Student: The target is a phage ABA sandwich domain-containing protein from Cupriavidus: MMEPASVEEIVMIEAAARAAGYEVRRYRVRDLEVVHVGVGDQWALFDPRRHDGDAYRLLVDCKLSLRVGTKHAVATAWPGDRALDCFEDVGENPAAAGRMAITRAAAALHEHRSKEAA

The starting minibinder is: SEADRLASQIARFIREGDDDPEEFEMIRQVLSRMHPMFSRESRRELRAVLKAYAGRSRLAAELLAELDAN

Predicted starting complex, target first:
């Protein structure tokens, strides 16, 4: 049961994948836009907001830090000497908050690198 | 920007009056790292909230001092 992602959410997921160095494609499956990433010769659905494995891969591949407290989850990207912290409210589901924070931090890392390269 | 979104979230946490020490430490660390990247407008808005709450929130008073020192 997949809810549609907004344009903003799709753009964030794509940016996160790019930060990890993945090849990225956007697909439409029925009425839903989804993101796929390439690993070797294969393409796989990528949604680090919803899938623990996708979030964990971002954590590892982007070298992020994650802290999940009682009220907030904070993921941190470390471009150079700088920390880029991203917050999520924990709400009822700490794991979902953690995944979302990871996704935001990876996306922020990509945007930071893009600005530095320009 | 993520920095400006974060400034807004800190302001909300301060208004809610939570006194969880673990959250205080996390918020303090995050502000210390990120405040140089706040837009002028986000910095102003956060400062106003911190100033309004400094009399009854130690965290607000400490964060206000951090912003004013830089």
């Amino acid at each position: 049961m997949m809810e549609p992602a907004s344009v903003e959410e799709i753009v964030m997921i794509e940016a996160a994948a790019r930060a990890a160095g993945y090849e990225v494609r956007r697909y439409r499956v029925r009425d839903l836009e989804v993101v796929h990433v390439g690993v070797g010769d294969q393409w796989a659905l990528f949604d680090p907001r919803r899938h623990d494995g996708d979030a964990y891969r971002l954590l590892v591949d982007c070298k992020l830090s994650l802290r999940v407290g009682t009220k907030h989850a904070v993921a941190t990207a470390w471009p150079g000497d700088r920390a880029l912290d991203c917050f999520e409210d924990v709400g009822e589901n700490p794991a979902a908050a953690g995944r979302m924070a990871i996704t935001r931090a990876a996306a922020a890392l990509h945007e930071h690198r893009s600005k530095e390269a320009a | 920007s993520e920095a400006d979104r974060l400034a807004s979230q800190i302001a909300r946490f301060i208004r809610e009056g939570d006194d969880d020490p673990e959250e205080f430490e996390m918020i303090r660390q995050v502000l210390s790292r990120m405040h140089p990247m706040f837009s002028r407008e986000s910095r102003r808005e956060l400062r106003a909230v911190l100033k309004a709450y400094a009399g009854r929130s130690r965290l607000a008073a400490e964060l206000l001092a951090e912003l004013d020192a830089n």

Where do they meet?

Tutor: The binder's first two helices and their connecting loop lie against target strands and loops spanning Arg67 to Val74 and Ala83 to Asp89, plus Arg104 on a target helix. All structures and outcomes here are computed, not measured. In each contact we discuss, the binder's residue comes first and its target partners follow.

Student: In helix 1, Glu2 touches Cys86 and salt-bridges Arg104, while Leu6 rests on Asp85 and Phe87. Does binding get worse or better with E2L/L6I?

Tutor: Worse, the prediction says, and no reliable pose emerges. Losing the salt bridge or putting a beta-branched residue in the helix could be responsible.

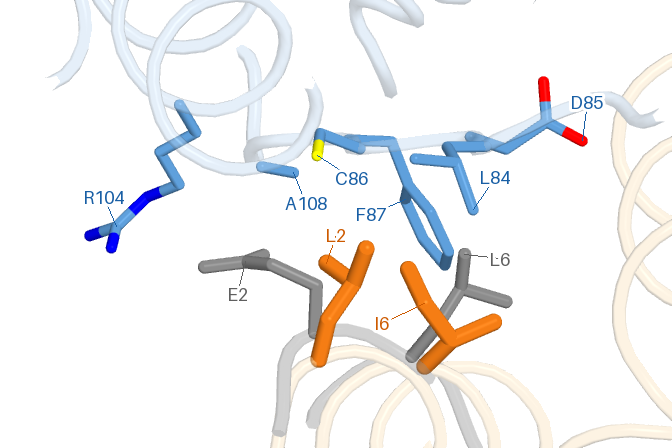
E2L/L6I near target Phe87 and Arg104, with old side chains gray, new ones orange and target residues blue. Throughout, dashed lines are the polar contacts of just the one model drawn; the description keeps to bonds found in a majority of the models.

Student: Loop residue Asp20 hydrogen-bonds to Thr70, and Val30 in helix 2 sits against Val74, Asp85 and Phe87. Could D20W/V30H give a tighter hold?

Tutor: No, a looser hold is predicted. The placement is uncertain, but histidine may crowd the strands, and tryptophan may forfeit the hydrogen bond.

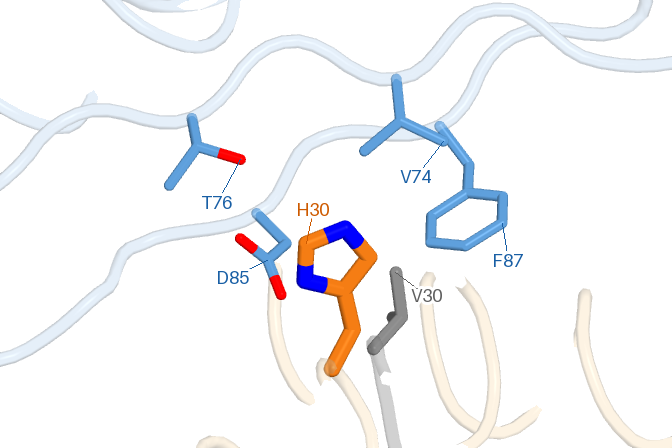
V30H beside target Val74, Asp85 and Phe87.

Student: Met37 in helix 2 touches Leu84, while loop residue Arg56 has no lasting partner. Would M37Y/R56K tighten or loosen the grip?

Tutor: Neither, by the prediction, so the starting design stays. Tyr37 meets and hydrogen-bonds to Arg82 instead, perhaps an even trade. Lys56 stays unengaged.

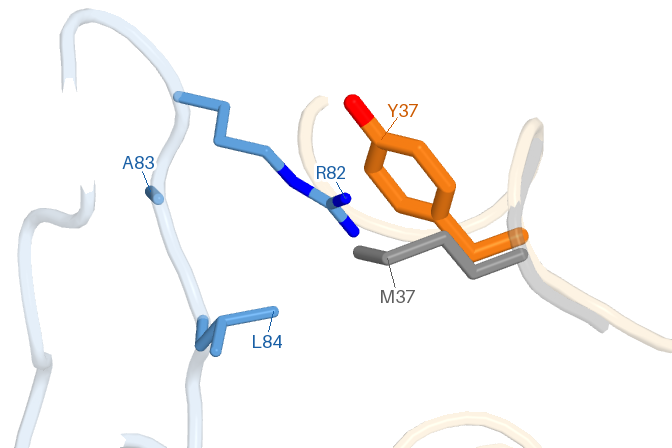
M37Y beside target Arg82 and Leu84.

Student: Along helix 2 from Val30 and its strand contacts, Arg33 touches Ala83 and salt-bridges Asp85. Is binding worse or better with V30A/R33H?

Tutor: Far better, as modelled, making this the best design so far. Ala30 keeps Asp85 and Phe87, His33 lies against Ala83 and hydrogen-bonds to Asp85, and binder Gln9 gains a hydrogen bond to Phe87's backbone. Shorter side chains may let the helices settle closer, though neither mutation is isolated.

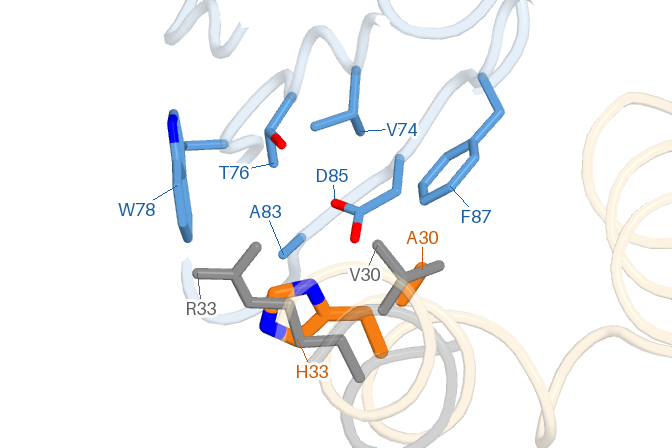
V30A/R33H among target Val74, Ala83, Asp85 and Phe87.

Student: Ala30 now touches Asp85 and Phe87, and Met34, a turn along, touches Leu84 and Asp85. Could A30K/M34L strengthen the hold?

Tutor: No, a far looser hold is expected, without a dependable pose. Lysine may not fit, despite the target's nearby acid, and leucine may lack methionine's reach.

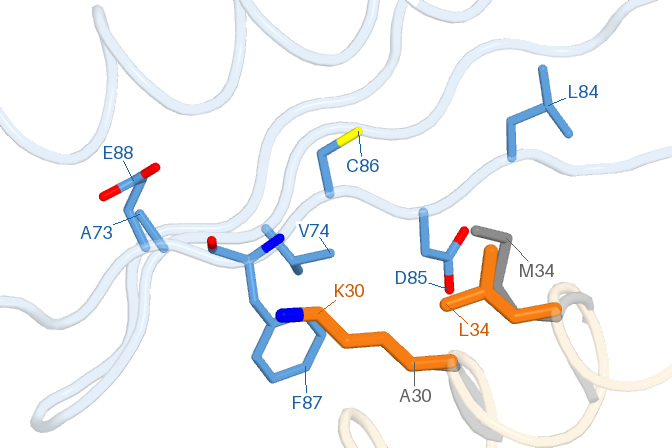
A30K/M34L laid onto the earlier pose, near target Leu84, Asp85 and Phe87.

Student: Arg12 in helix 1 salt-bridges Asp89, as Glu22 in helix 2 does Arg67. Would R12Q/E22I tighten or loosen the grip?

Tutor: Loosen it greatly, in the prediction. Gln12 has no stable partner, and Ile22 only grazes Arg67 and Gly69. Losing both charge pairs probably outweighs a new one between binder Glu16 and target Lys71.

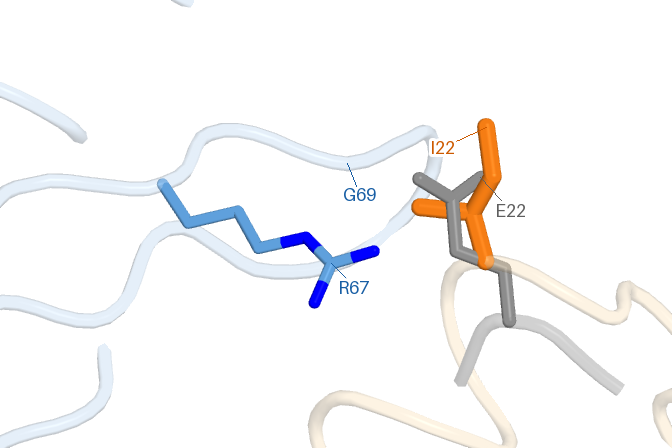
E22I beside target Arg67 and Gly69.

Student: Loop residue Asp18 salt-bridges Lys71. Glu23 in helix 2 hydrogen-bonds to His72 and the backbone of Thr70 and Lys71. Does D18I/E23Y make binding worse or better?

Tutor: Far worse, as computed. Tyr23 hydrogen-bonds to that stretch of backbone, but Ile18 merely brushes His72. The lost salt bridge or tyrosine's bulk may be the cost.

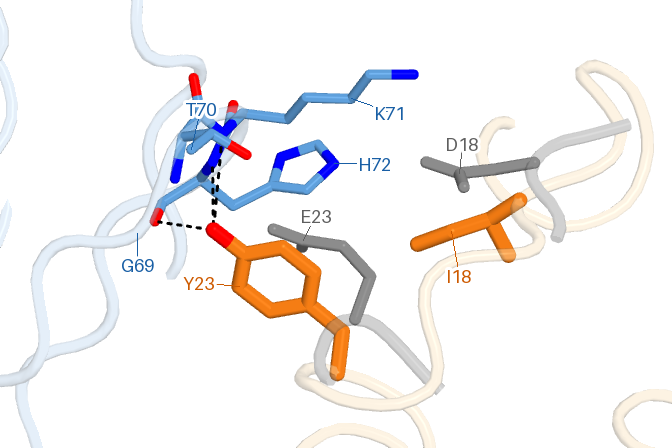
D18I/E23Y near target Thr70, Lys71 and His72.

Student: With Ala30 against Asp85 and Phe87, and Met37 against Leu84, could A30G/M37F give a tighter hold?

Tutor: Yes, a tighter hold is predicted, and both mutations carry forward. Gly30 makes scant contact, Phe37 spans Arg82 and Leu84, and binder Met26 now reaches Phe87. The ring may cover its patch better, while glycine may allow a closer approach.

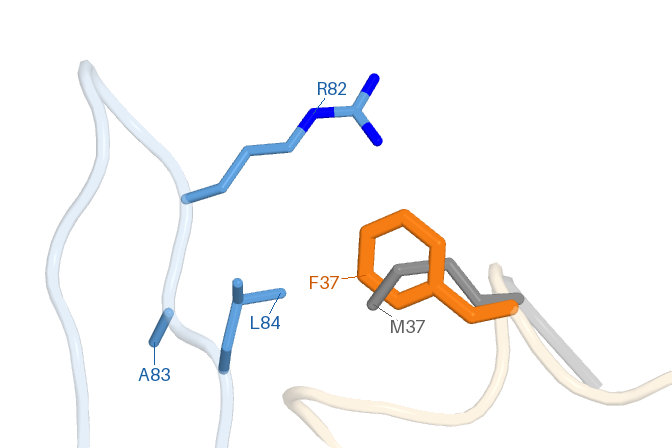
M37F beside target Arg82 and Leu84.

Student: Met26 in helix 2 contacts Arg67, Gly69, His72, Val74 and Phe87, while Phe37 covers Arg82 and Leu84. Would M26D/F37H tighten or loosen the grip?

Tutor: Loosen it sharply, by the prediction, leaving no trustworthy pose. Burying aspartate against nonpolar side chains is probably costly, and histidine is less hydrophobic than phenylalanine.

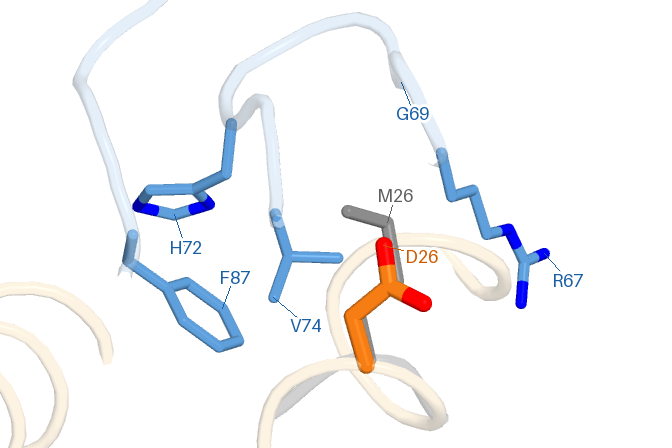
M26D laid onto the earlier pose, near target Arg67, His72, Val74 and Phe87.

Student: What about F37Q alone, replacing the ring on target Arg82 and Leu84: worse or better?

Tutor: Worse binding is expected. Gln37 only skims Arg82, Ala83 and Leu84, suggesting that this patch prefers a substantial hydrophobic surface to a polar amide.

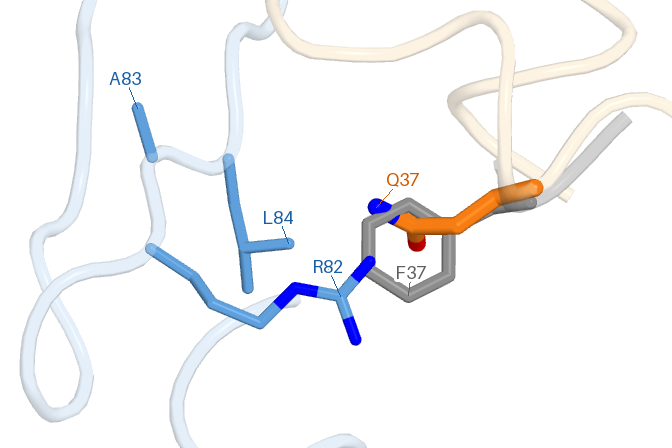
F37Q beside target Arg82, Ala83 and Leu84.

Student: Glu23 hydrogen-bonds to Thr70, Lys71 and His72, and Met34 lies on Leu84 and Asp85. Could E23L/M34I tighten the hold?

Tutor: No, the modelled hold is far looser and the pose unresolved. Leucine's side chain cannot hydrogen-bond, and branched isoleucine may fit poorly where flexible methionine sat.

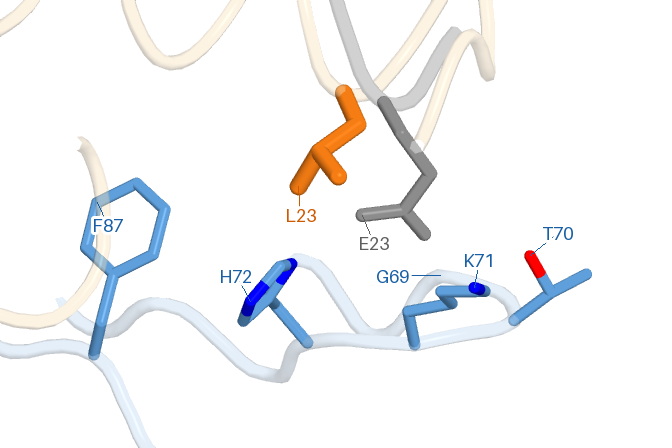
E23L laid onto the earlier pose, near target Thr70, Lys71 and His72.

Student: R12K/E23R changes that same glutamate and the partner of target Asp89. Would it tighten or loosen the grip?

Tutor: Loosen it greatly, as computed. Lys12 loses the salt bridge despite keeping its charge. Arg23 bonds only to His72, and binder Asp20 replaces Asp18 in pairing with Lys71. A long, positive side chain near that target lysine may unsettle the binder's loop.

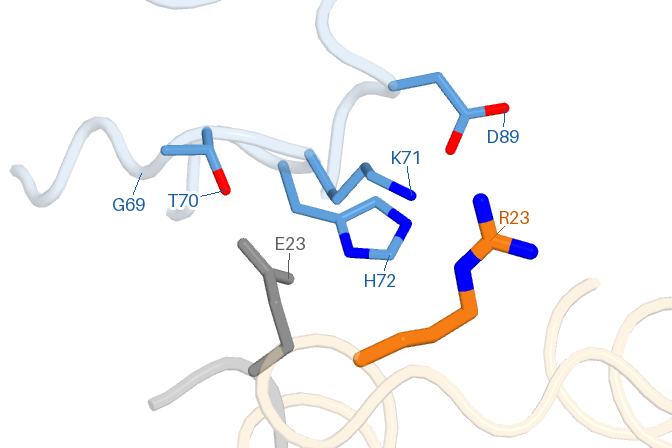
E23R near target Thr70, Lys71 and His72.

Student: Beside Glu23, with its bonds to Thr70 through His72, binder Phe24 has no consistent target contact. Is binding worse or better with E23S/F24Q?

Tutor: Better, in the prediction, so this candidate becomes the best design so far. Ser23 keeps the His72 hydrogen bond, while binder Glu22 picks up Thr70's backbone. A small polar residue apparently suffices, although Gln24, still without a partner, may contribute indirectly.

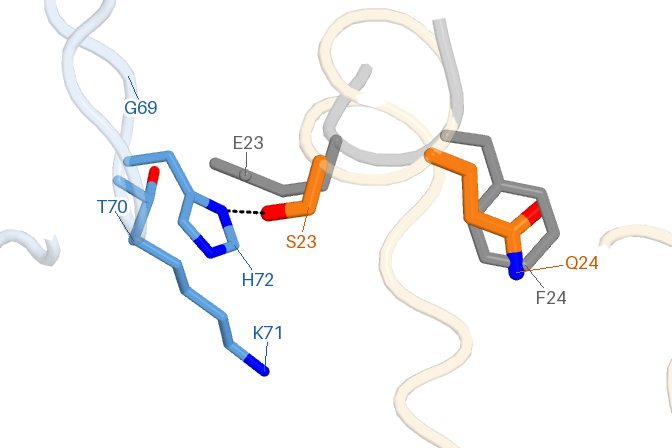
E23S/F24Q with target Thr70, Lys71 and His72.

Student: Met34 still rests on Leu84 and Asp85. Could M34R give a tighter hold?

Tutor: No, a far looser one is predicted. Arg34 keeps both contacts and adds a hydrogen bond to Asp85's backbone, so its own contacts don't explain the drop. Elsewhere, Ser23 loses its bond to His72, hinting that the helix shifts.

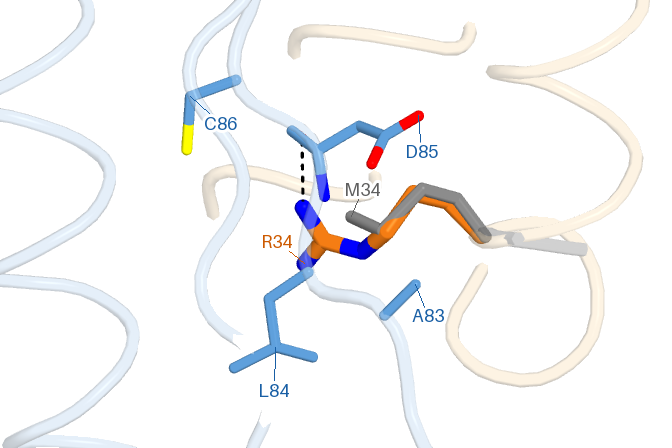
M34R beside target Leu84 and Asp85.

Student: Met26 now touches Arg67, His72, Ala73, Val74 and Phe87. Would M26W tighten or loosen the grip?

Tutor: Tighten it, as modelled, and the mutation is kept. Trp26 gives up Ala73 but adds Val68 and Gly69, and binder Gln29 gains a hydrogen bond to Arg67. The broad indole ring probably covers this face more fully.

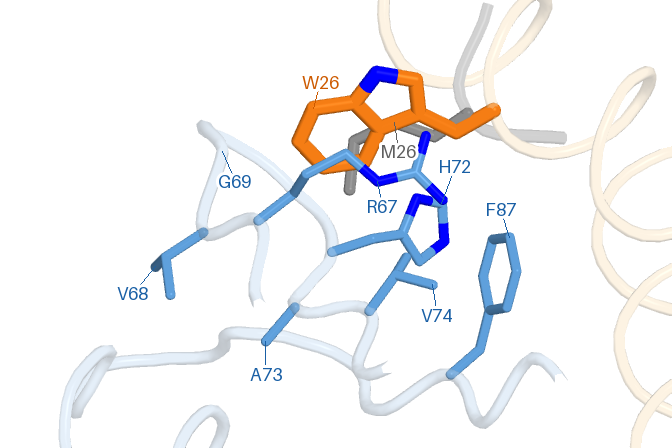
M26W among target Arg67, Val68, Gly69, His72, Val74 and Phe87.

Student: In helix 1, Glu2 salt-bridges Arg104 and touches Cys86 and Ala108, while Phe13 leans on His72. Does E2Y/F13M make binding worse or better?

Tutor: Far worse, by the prediction. Tyr2 meets Leu84 and Ala108, and Met13 touches His72 and Phe87. The Arg104 salt bridge disappears, Ser23 loses its bond to His72, and Ile27 leaves Phe87; any of these could matter.

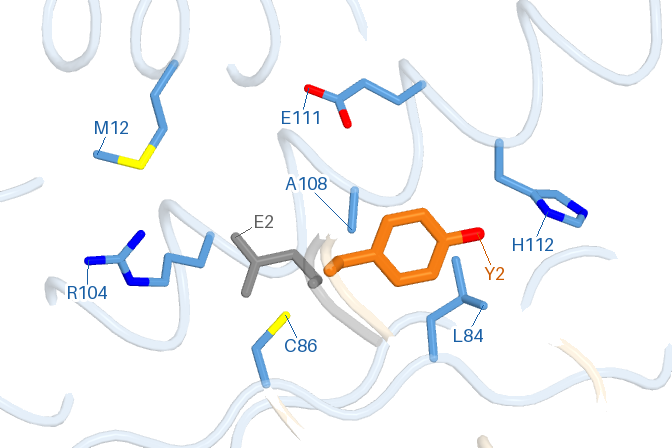
E2Y near target Leu84, Arg104 and Ala108.

Student: Which candidate is best overall?

Tutor: The one carrying E23S/F24Q/M26W/V30G/R33H/M37F: SEADRLASQIARFIREGDDDPESQEWIRQGLSHMHPFFSRESRRELRAVLKAYAGRSRLAAELLAELDAN

It is predicted to bind far better than the starting design, with a confidently modelled interface.

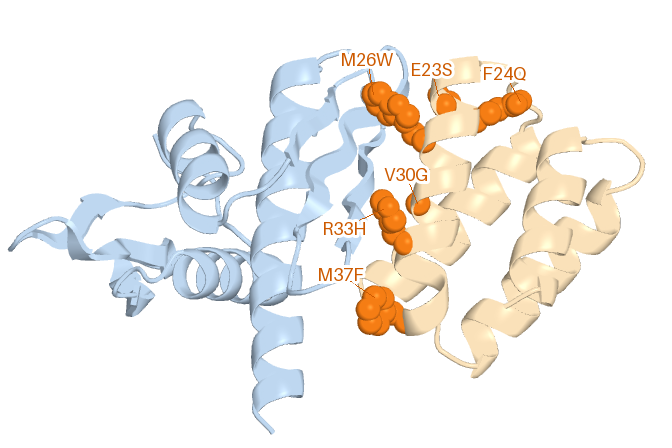
The final complex, with the target pale blue, the binder pale orange and side chains that differ from the start as orange spheres.

Student: So what does this target want from a binder?

Tutor: The predictions favor hydrophobic coverage from helix 2: Trp26 across the face around His72, Val74 and Phe87, Met34 on Leu84 and Asp85, and Phe37 on Arg82 and Leu84. Single mutations support each of these choices.

Paired mutations give less certain support for a tiny residue at binder position 30, a small hydrogen-bonding one at 23, and histidine at 33 facing target Asp85. They also favor keeping the salt bridges from Glu2 to Arg104, Arg12 to Asp89 and Asp18 to Lys71, along with binder Glu22.

The predictions argue against arginine at 34 and glutamine at 37 and, more tentatively, against bulk at 30, aspartate at 26, and large hydrophobic or positive side chains at 23.